# Interface chemistry of a minibinder against a Bacteroides lipoprotein

The surface covered by the binder consisted mostly of loops, which presented a tryptophan and a phenylalanine among smaller, largely polar residues. It belonged to a putative lipoprotein of the rSAM/lipoprotein system from Bacteroides.

Target sequence: MMVLLGFNGCSGEAPCMYGSPYALHTIKGKVENNSGSAIKGIQVICNAKNSWIKPDTLLSNQNGEFIFKSEHTFTEATYKLICKDIDGDTNGSYKNDSIEVEFKKSDLSNGKDWFEGEATKNVTIKLSENDK

Starting 80-residue minibinder: SLYFAMLVVSLYIAYLAARSERQMKYYLDLLYLEAAEYMEENGESEEMEERVKELFRKVMAAFKRGSEAEAIRSLEDFLQ

Co-folded model of the target and the binder:
């Protein structure tokens, strides 16, 4: 009867947003040299394992910081962070490196209904300098 | 292979069934989880894995644009 009265399930009142579980994963990081000094301008690529979605890419800021945020269908996920020095010869040179960041269901909090919760992981990535 | 033909059919069904971008993403995530397991268990190449990822991306792009013709073309091209 309500369908015949012209209600449209997708007109903003519809429950079409329900029934699709998701979690929010936040990775906050800092890129440093071995002396603990922040490295600006490092390309950081965040790739979720076993995912068809294109990797996300950022550059580290003047404090060496970066942040990735992702909506993920599954509560558990592993992300590979790949650091690349794309600045070349101008301000010192760093070797490429990568790390993995794992989110488990137990890391999540503030879940409600179809929202499974959110988690933040903090990481520090140390890059070794190339020889001069 | 028979698996990839079934995957193409499943993607088309998901395209027709999804009523929102969030729902389409959910279907694609479920299908890709199984596809990734299949490819790992059967020793498929990294080149094949990239072809499958690109297919999923193209189907999602077609869904966002509302173009069933683009979705069908992408699915047919994958089976070539």

All structures and outcomes described here were predicted by computation, and none was measured experimentally.

Initially, binder helix 2 lay against target S20, P21, T73 and F74, while helices 2 and 3 together surrounded target W52. Each variant was made from the incumbent, the best design up to that point, and compared with it. Residues belong to the binder unless identified as the target's.

## The central loops and the target's N-terminal segment

R22Y+D29N+F56L+R57M was predicted to weaken binding greatly. In helix 2 of the incumbent, R22 formed a salt bridge with target E71, and D29 hydrogen-bonded to target W52 and T73. From helix 3, F56 and R57 lay against the same tryptophan. The variant could not be placed reliably on the target, and the loss could not be assigned to any one mutation.

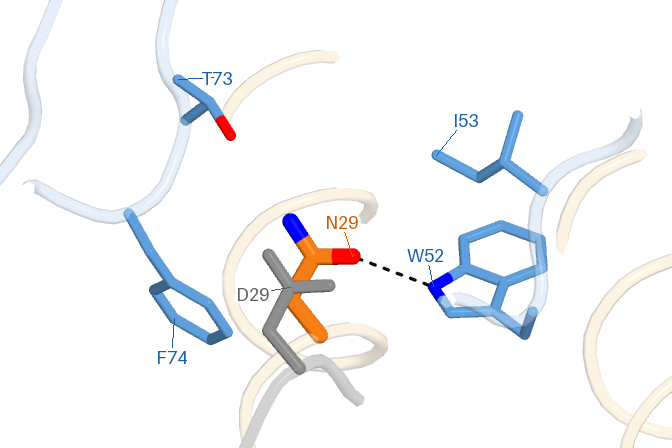
D29N is shown with target W52, I53, T73 and F74, with the old side chain in gray, the new one in orange and target residues in blue. Dashes in these pictures mark polar contacts in a single prediction; only those that persist from model to model count as bonds in the text.

S10Q+L33R outperformed the starting design in silico and became the incumbent. In helix 1, Q10 reached target L4, whereas serine had lacked a consistent partner. In helix 2, R33 retained leucine's contact with target F74, plausibly because arginine can also lie along an aromatic ring. The binder shifted on the target as well, and the contributions of the mutations remained unresolved.

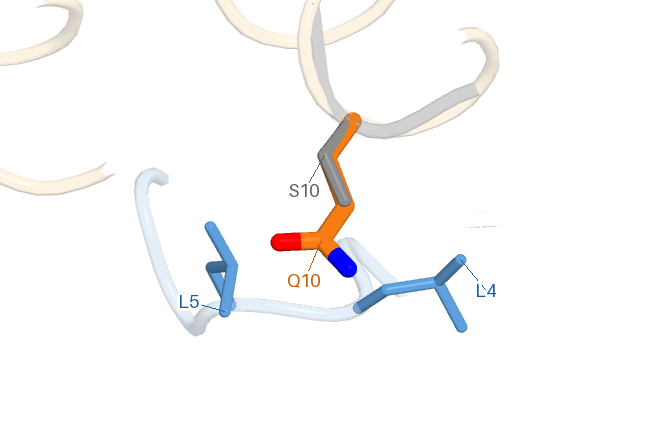
S10Q is shown near target L4 and L5, with the old binder superposed on the new pose.

With A14G+K25M+D29K+R33L, the modelled interface deteriorated sharply. G14 lost alanine's contact with target F7, although nearby A17 gained one. In helix 2, M25 exchanged a hydrogen bond to the target E71 backbone for packing against target W52 and T73. K29 bonded to target H72 instead of W52 and T73, while L33 stayed on target F74. Disruption of the original hydrogen bonds was a likely cost, and glycine may also have loosened helix 1.

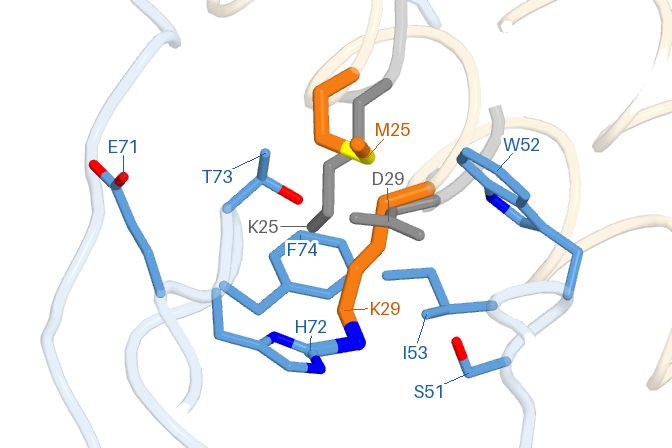
D29K and K25M are shown with target W52, E71, H72, T73 and F74.

R19L+Y26Q+L31E+K53Y was expected to be a much weaker binder. Loop residue R19 had paired with target E13, and K53 in helix 3 had touched target W52. In helix 2, Y26 had covered target S20, P21 and T73, and L31 had met target F7. No dependable binding geometry emerged, perhaps because an aromatic surface was removed and a charge entered a nonpolar contact.

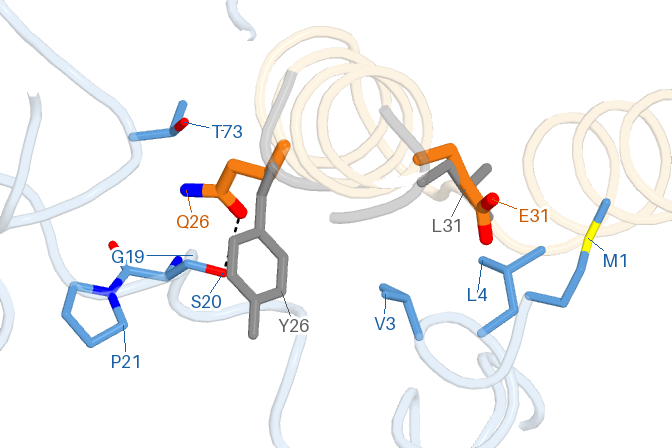
Y26Q and L31E are shown with target residues including L4, S20, P21 and T73.

I13V+L30Y+Y32R+K53M underperformed by a wide margin in silico. Y32 in helix 2 had spanned target N50, S51 and W52; arginine bonded to the target N50 backbone but packed only against the tryptophan, which M53 also still touched. Position 30 switched from target F74 to F7. Along helix 1, position 13 moved from target L4 to M1 and L5, Q10 left target L4, and A17 gained target M2. The new contacts apparently did not make up for those lost.

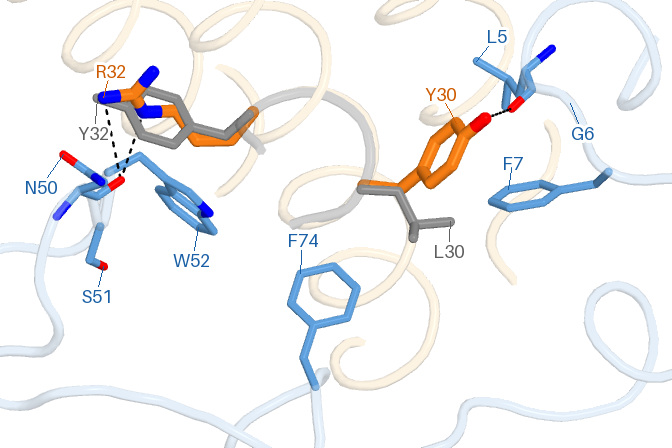
L30Y and Y32R are shown with target F7, N50, S51, W52 and F74.

## Around target W52 and T73

V9A+I13T+A17D+D29E was predicted to destabilize the complex. E29 preserved the charge and the packing against target T73 and F74, but lost the hydrogen bonds, suggesting that an extra methylene misplaced the carboxylate. In helix 1, T13 gave up target L4 and, like D17, only grazed target F7. Position 9 remained without a regular partner.

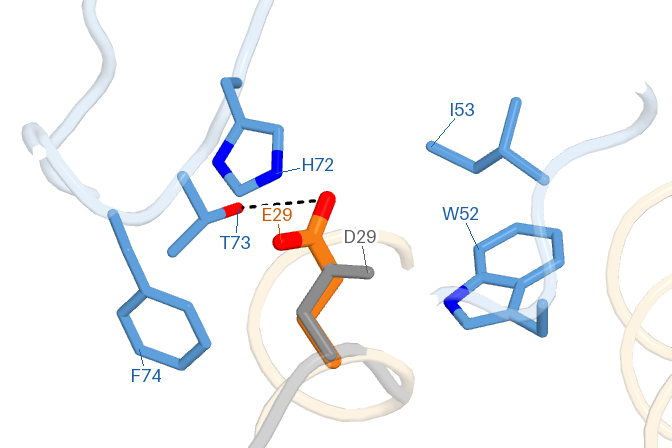
D29E is shown beside target W52, H72, T73 and F74.

For L28E+F56H, predicted binding weakened severely. L28 in helix 2 and F56 in helix 3 had both rested against target W52, and their replacement left the binder without a well-defined position. A carboxylate and a polar imidazole probably made poor surroundings for the largely nonpolar indole ring.

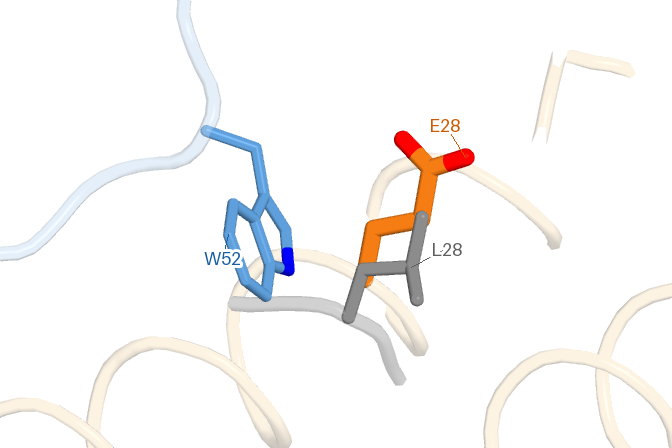
L28E is shown next to target W52.

K25D+D29A underperformed the incumbent in silico. A29 still packed against target T73 and F74, but its methyl group could not form hydrogen bonds. D25 bonded to target T73 in place of lysine's bond to the target E71 backbone, and Q10 lost target L4. An aspartate one helical turn away thus seemed an incomplete substitute for D29.

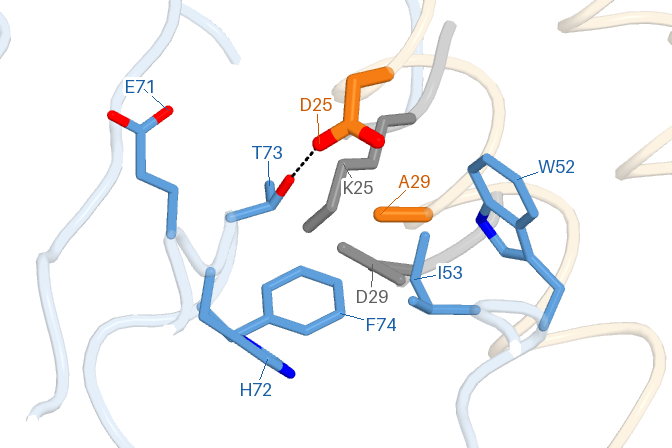
D29A and K25D are shown with target W52, E71, T73 and F74.

Q23E+F56V left predicted binding essentially unchanged and was not retained. Position 23 in helix 2 only skimmed target S20 with either side chain. V56 maintained contact with target W52, suggesting that a smaller nonpolar residue could serve in place of the ring. Q10 again lost target L4, this time without an evident net penalty.

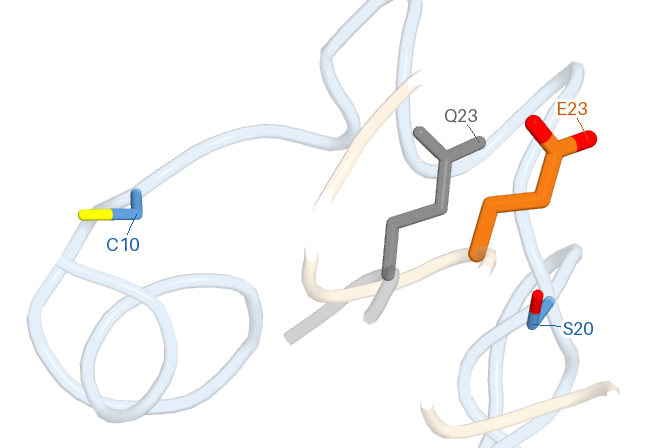
Q23E is shown near target C10 and S20.

The modelled interface deteriorated markedly with Y27V+D29V. In helix 2, V27 lost tyrosine's packing against target F7, and V29 kept only target F74, without hydrogen bonds. The salt bridge from R22 to target E71 also disappeared. A17 gained target F7 and R33 bonded to the target E76 backbone, but these additions apparently could not offset the missing aromatic and polar contacts.

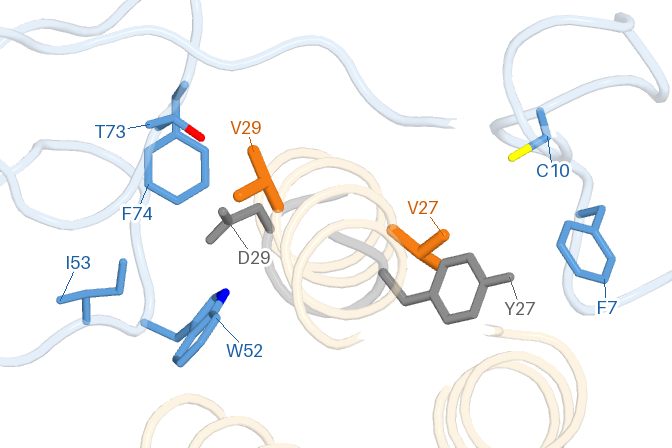
D29V and Y27V are shown with target F7, W52, T73 and F74.

Y27F+D29Q+Y32K+R57D was predicted to destabilize the complex severely. Y27 had contacted target F7, while D29, Y32 and R57 had all engaged target W52, the arginine partly through a bond to its backbone. Changing so much around one tryptophan may have dismantled its binding site, but the variant's placement was too uncertain to reveal new contacts.

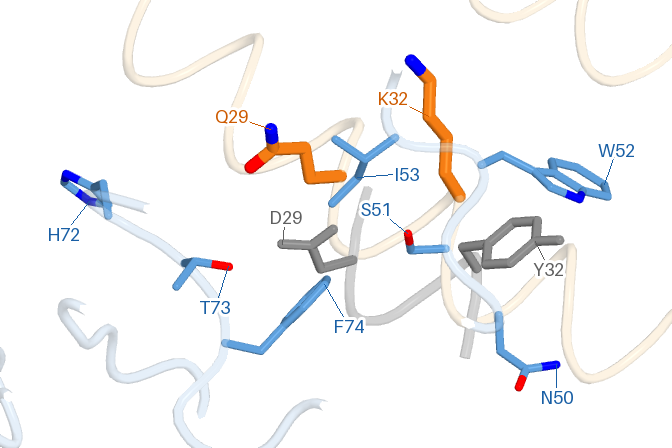
D29Q and Y32K are shown with target N50, S51, W52, T73 and F74.

## The target N50 loop and the edges of the site

I13L+R22K+A36I+F63Y was predicted to strengthen binding, and all four mutations were carried forward. In helix 2, I36 packed against target N50, which alanine had scarcely reached. Other contacts receded: position 13 left target L4 and only brushed target F7, K22 lost arginine's packing against target Y22 and its salt bridge with target E71, and K53 left target W52. Position 63 in helix 3 had no persistent contact before or after. The bulk of I36 offered a plausible explanation, although this variant did not isolate it.

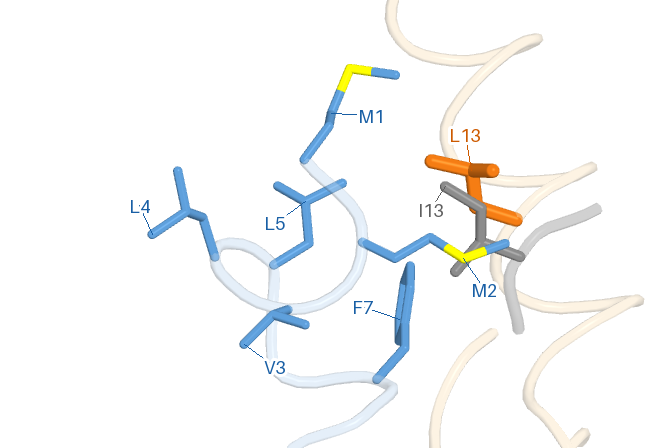
I13L is shown with target M1, M2, V3, L4, L5 and F7.

Y32D+R33A greatly underperformed the new incumbent in silico. It removed the ring lying across target N50, S51 and W52 along with the long side chain against target F74, and no credible bound arrangement was found. The short replacements probably offered too little surface to either loop.

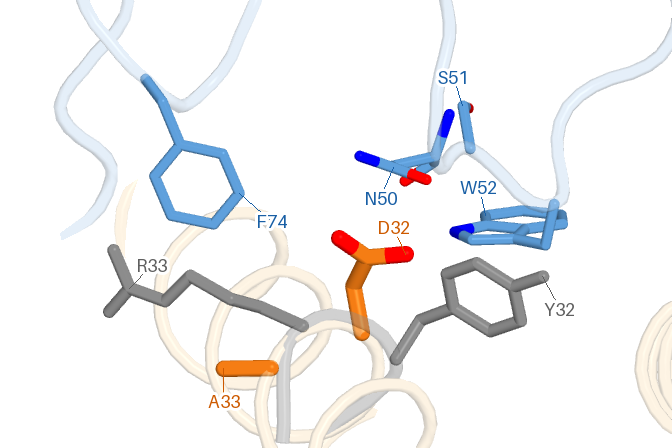
Y32D and R33A are shown with target N50, S51, W52 and F74, with the variant superposed on the earlier design's pose.

K25S+Y32S was expected to be a far weaker binder. S25 lost the bond to the target E71 backbone and barely reached target W52. S32 kept target W52 but no longer covered target N50 and S51, while K53 regained the tryptophan. The outcome was consistent with a need for a broad side chain at position 32, though the shortening at position 25 may have contributed.

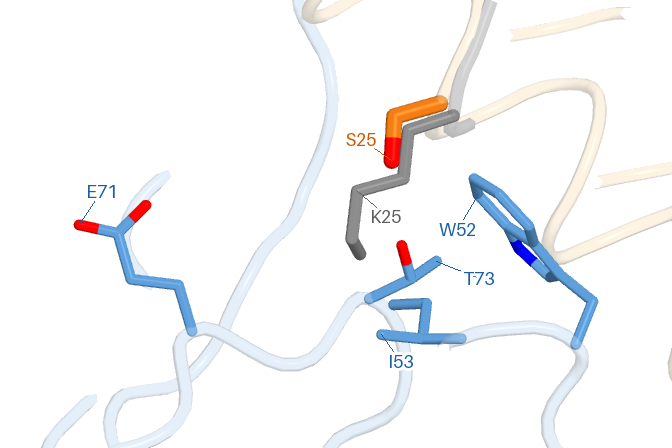
K25S is shown with target W52, I53, E71 and T73.

L13F+R19P+Q23Y+L28M performed on a par with the incumbent in silico and was not adopted. M28 preserved packing against target W52, as might be expected of a similarly sized nonpolar residue. Y23 bonded to the target Y18 backbone, where glutamine had only skirted target C10 and S20. P19 lost faint contacts with target S11 and M17, F13 grazed target L4 instead of F7, and A14 lost target F7. These peripheral changes either cancelled out or mattered little.

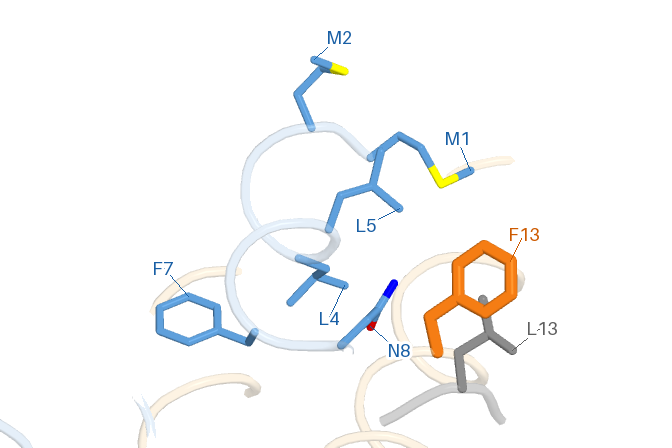
L13F is shown with target residues including L4, L5, F7 and N8.

## The aromatic contacts at target F7, W52 and F74

With L13V+D29M, a large destabilization of the complex was predicted. V13 packed more fully against target F7, Y26 gained target F74, and M29 remained against target T73 and F74. The hydrogen bonds to target W52 and T73 were gone, however, which suggested that extra nonpolar contact could not replace aspartate's polar interactions.

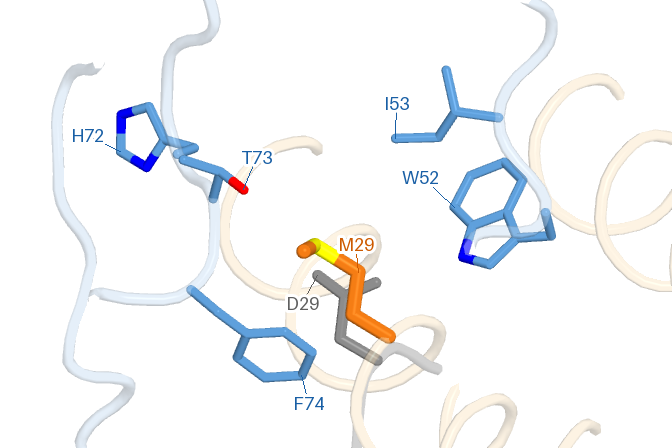
D29M is shown beside target W52, H72, T73 and F74.

L16M+R33H+F56Y+R57M was predicted to weaken binding. M57 lost arginine's bond to the target W52 backbone and made only glancing contact with target W52 and K54, a plausible source of the decline. H33 and Y56 kept target F74 and W52, respectively, and position 16 in helix 1 stayed unengaged. Elsewhere, D29 lost target F74, while L30 gained target V3 and K53 returned to target W52.

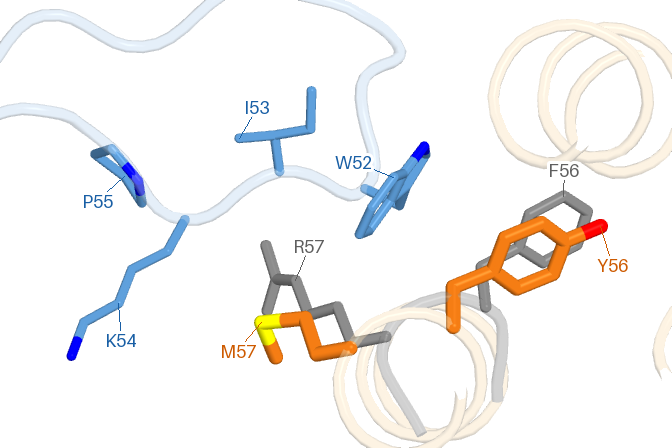
R57M and F56Y are shown with target W52, I53, K54 and P55.

Q10A+L13K+R33L+I36A underperformed in silico. Helix 1 made more contact: A10 and K13 packed against target F7, which their predecessors had only brushed, K13 bonded to its backbone, and Y3, M6 and L7 met target L4. In helix 2, L33 kept target F74, but A36 hardly reached target N50 and K25 lost its bond to target E71. The changes along helix 2 appeared to outweigh the gains at the target's N-terminus.

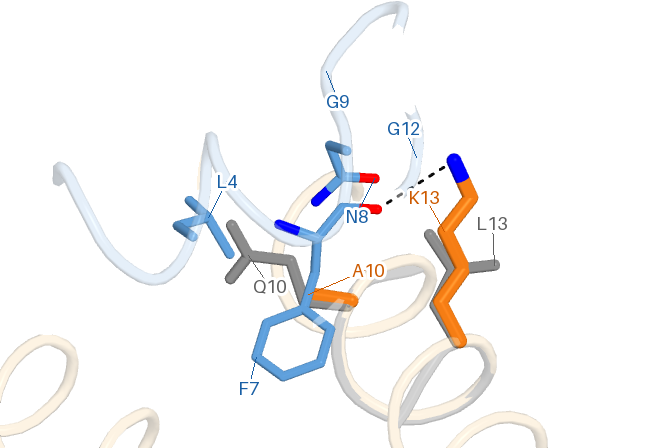
L13K and Q10A are shown with target L4, F7, N8, G9 and G12, with the old binder superposed on the new pose.

## The interface as a whole

The best design carried S10Q+I13L+R22K+L33R+A36I+F63Y. It far outperformed the starting design in silico, and its interface was predicted with confidence.

Final sequence: SLYFAMLVVQLYLAYLAARSEKQMKYYLDLLYREAIEYMEENGESEEMEERVKELFRKVMAAYKRGSEAEAIRSLEDFLQ

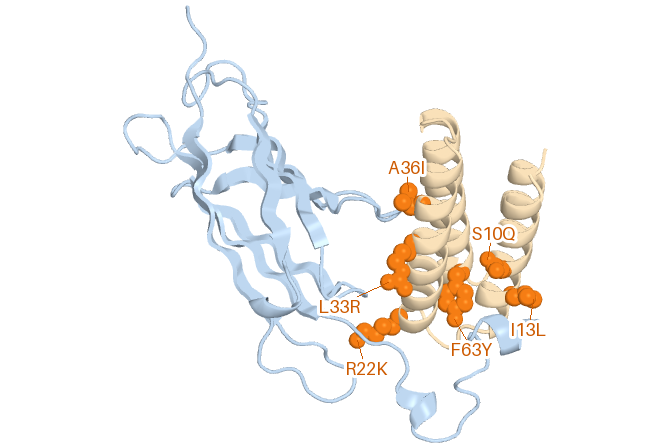
The whole final complex is shown with the target in pale blue, the binder in pale orange and side chains that differ from the start as orange spheres.

The predictions favored an interface carried by helix 2, with aspartate at position 29 hydrogen-bonding to target W52 and T73, and tyrosine at position 32 covering target N50, S51 and W52. Every variant that replaced either fared worse, although each also carried other mutations. Around target W52, the favored arrangement combined nonpolar L28, F56 and M60 with R57 bonded to the target backbone; methionine at 28 and valine at 56 appeared tolerable.

On the flanks, the preferred design placed K25 at the target E71 backbone, aromatic Y26 over target S20 and P21, and A14, Y27 and L31 against target F7. L30 and the long R33 met target F74, and bulky I36 reached target N50. The salt bridge from position 22 seemed dispensable.

The predictions argued against polar substitutions at 28 and 56 together, small or charged residues at 32, and even conservative replacements at 29. Added contact with the target's N-terminal segment did not rescue variants that gave up the hydrogen bonds of helix 2.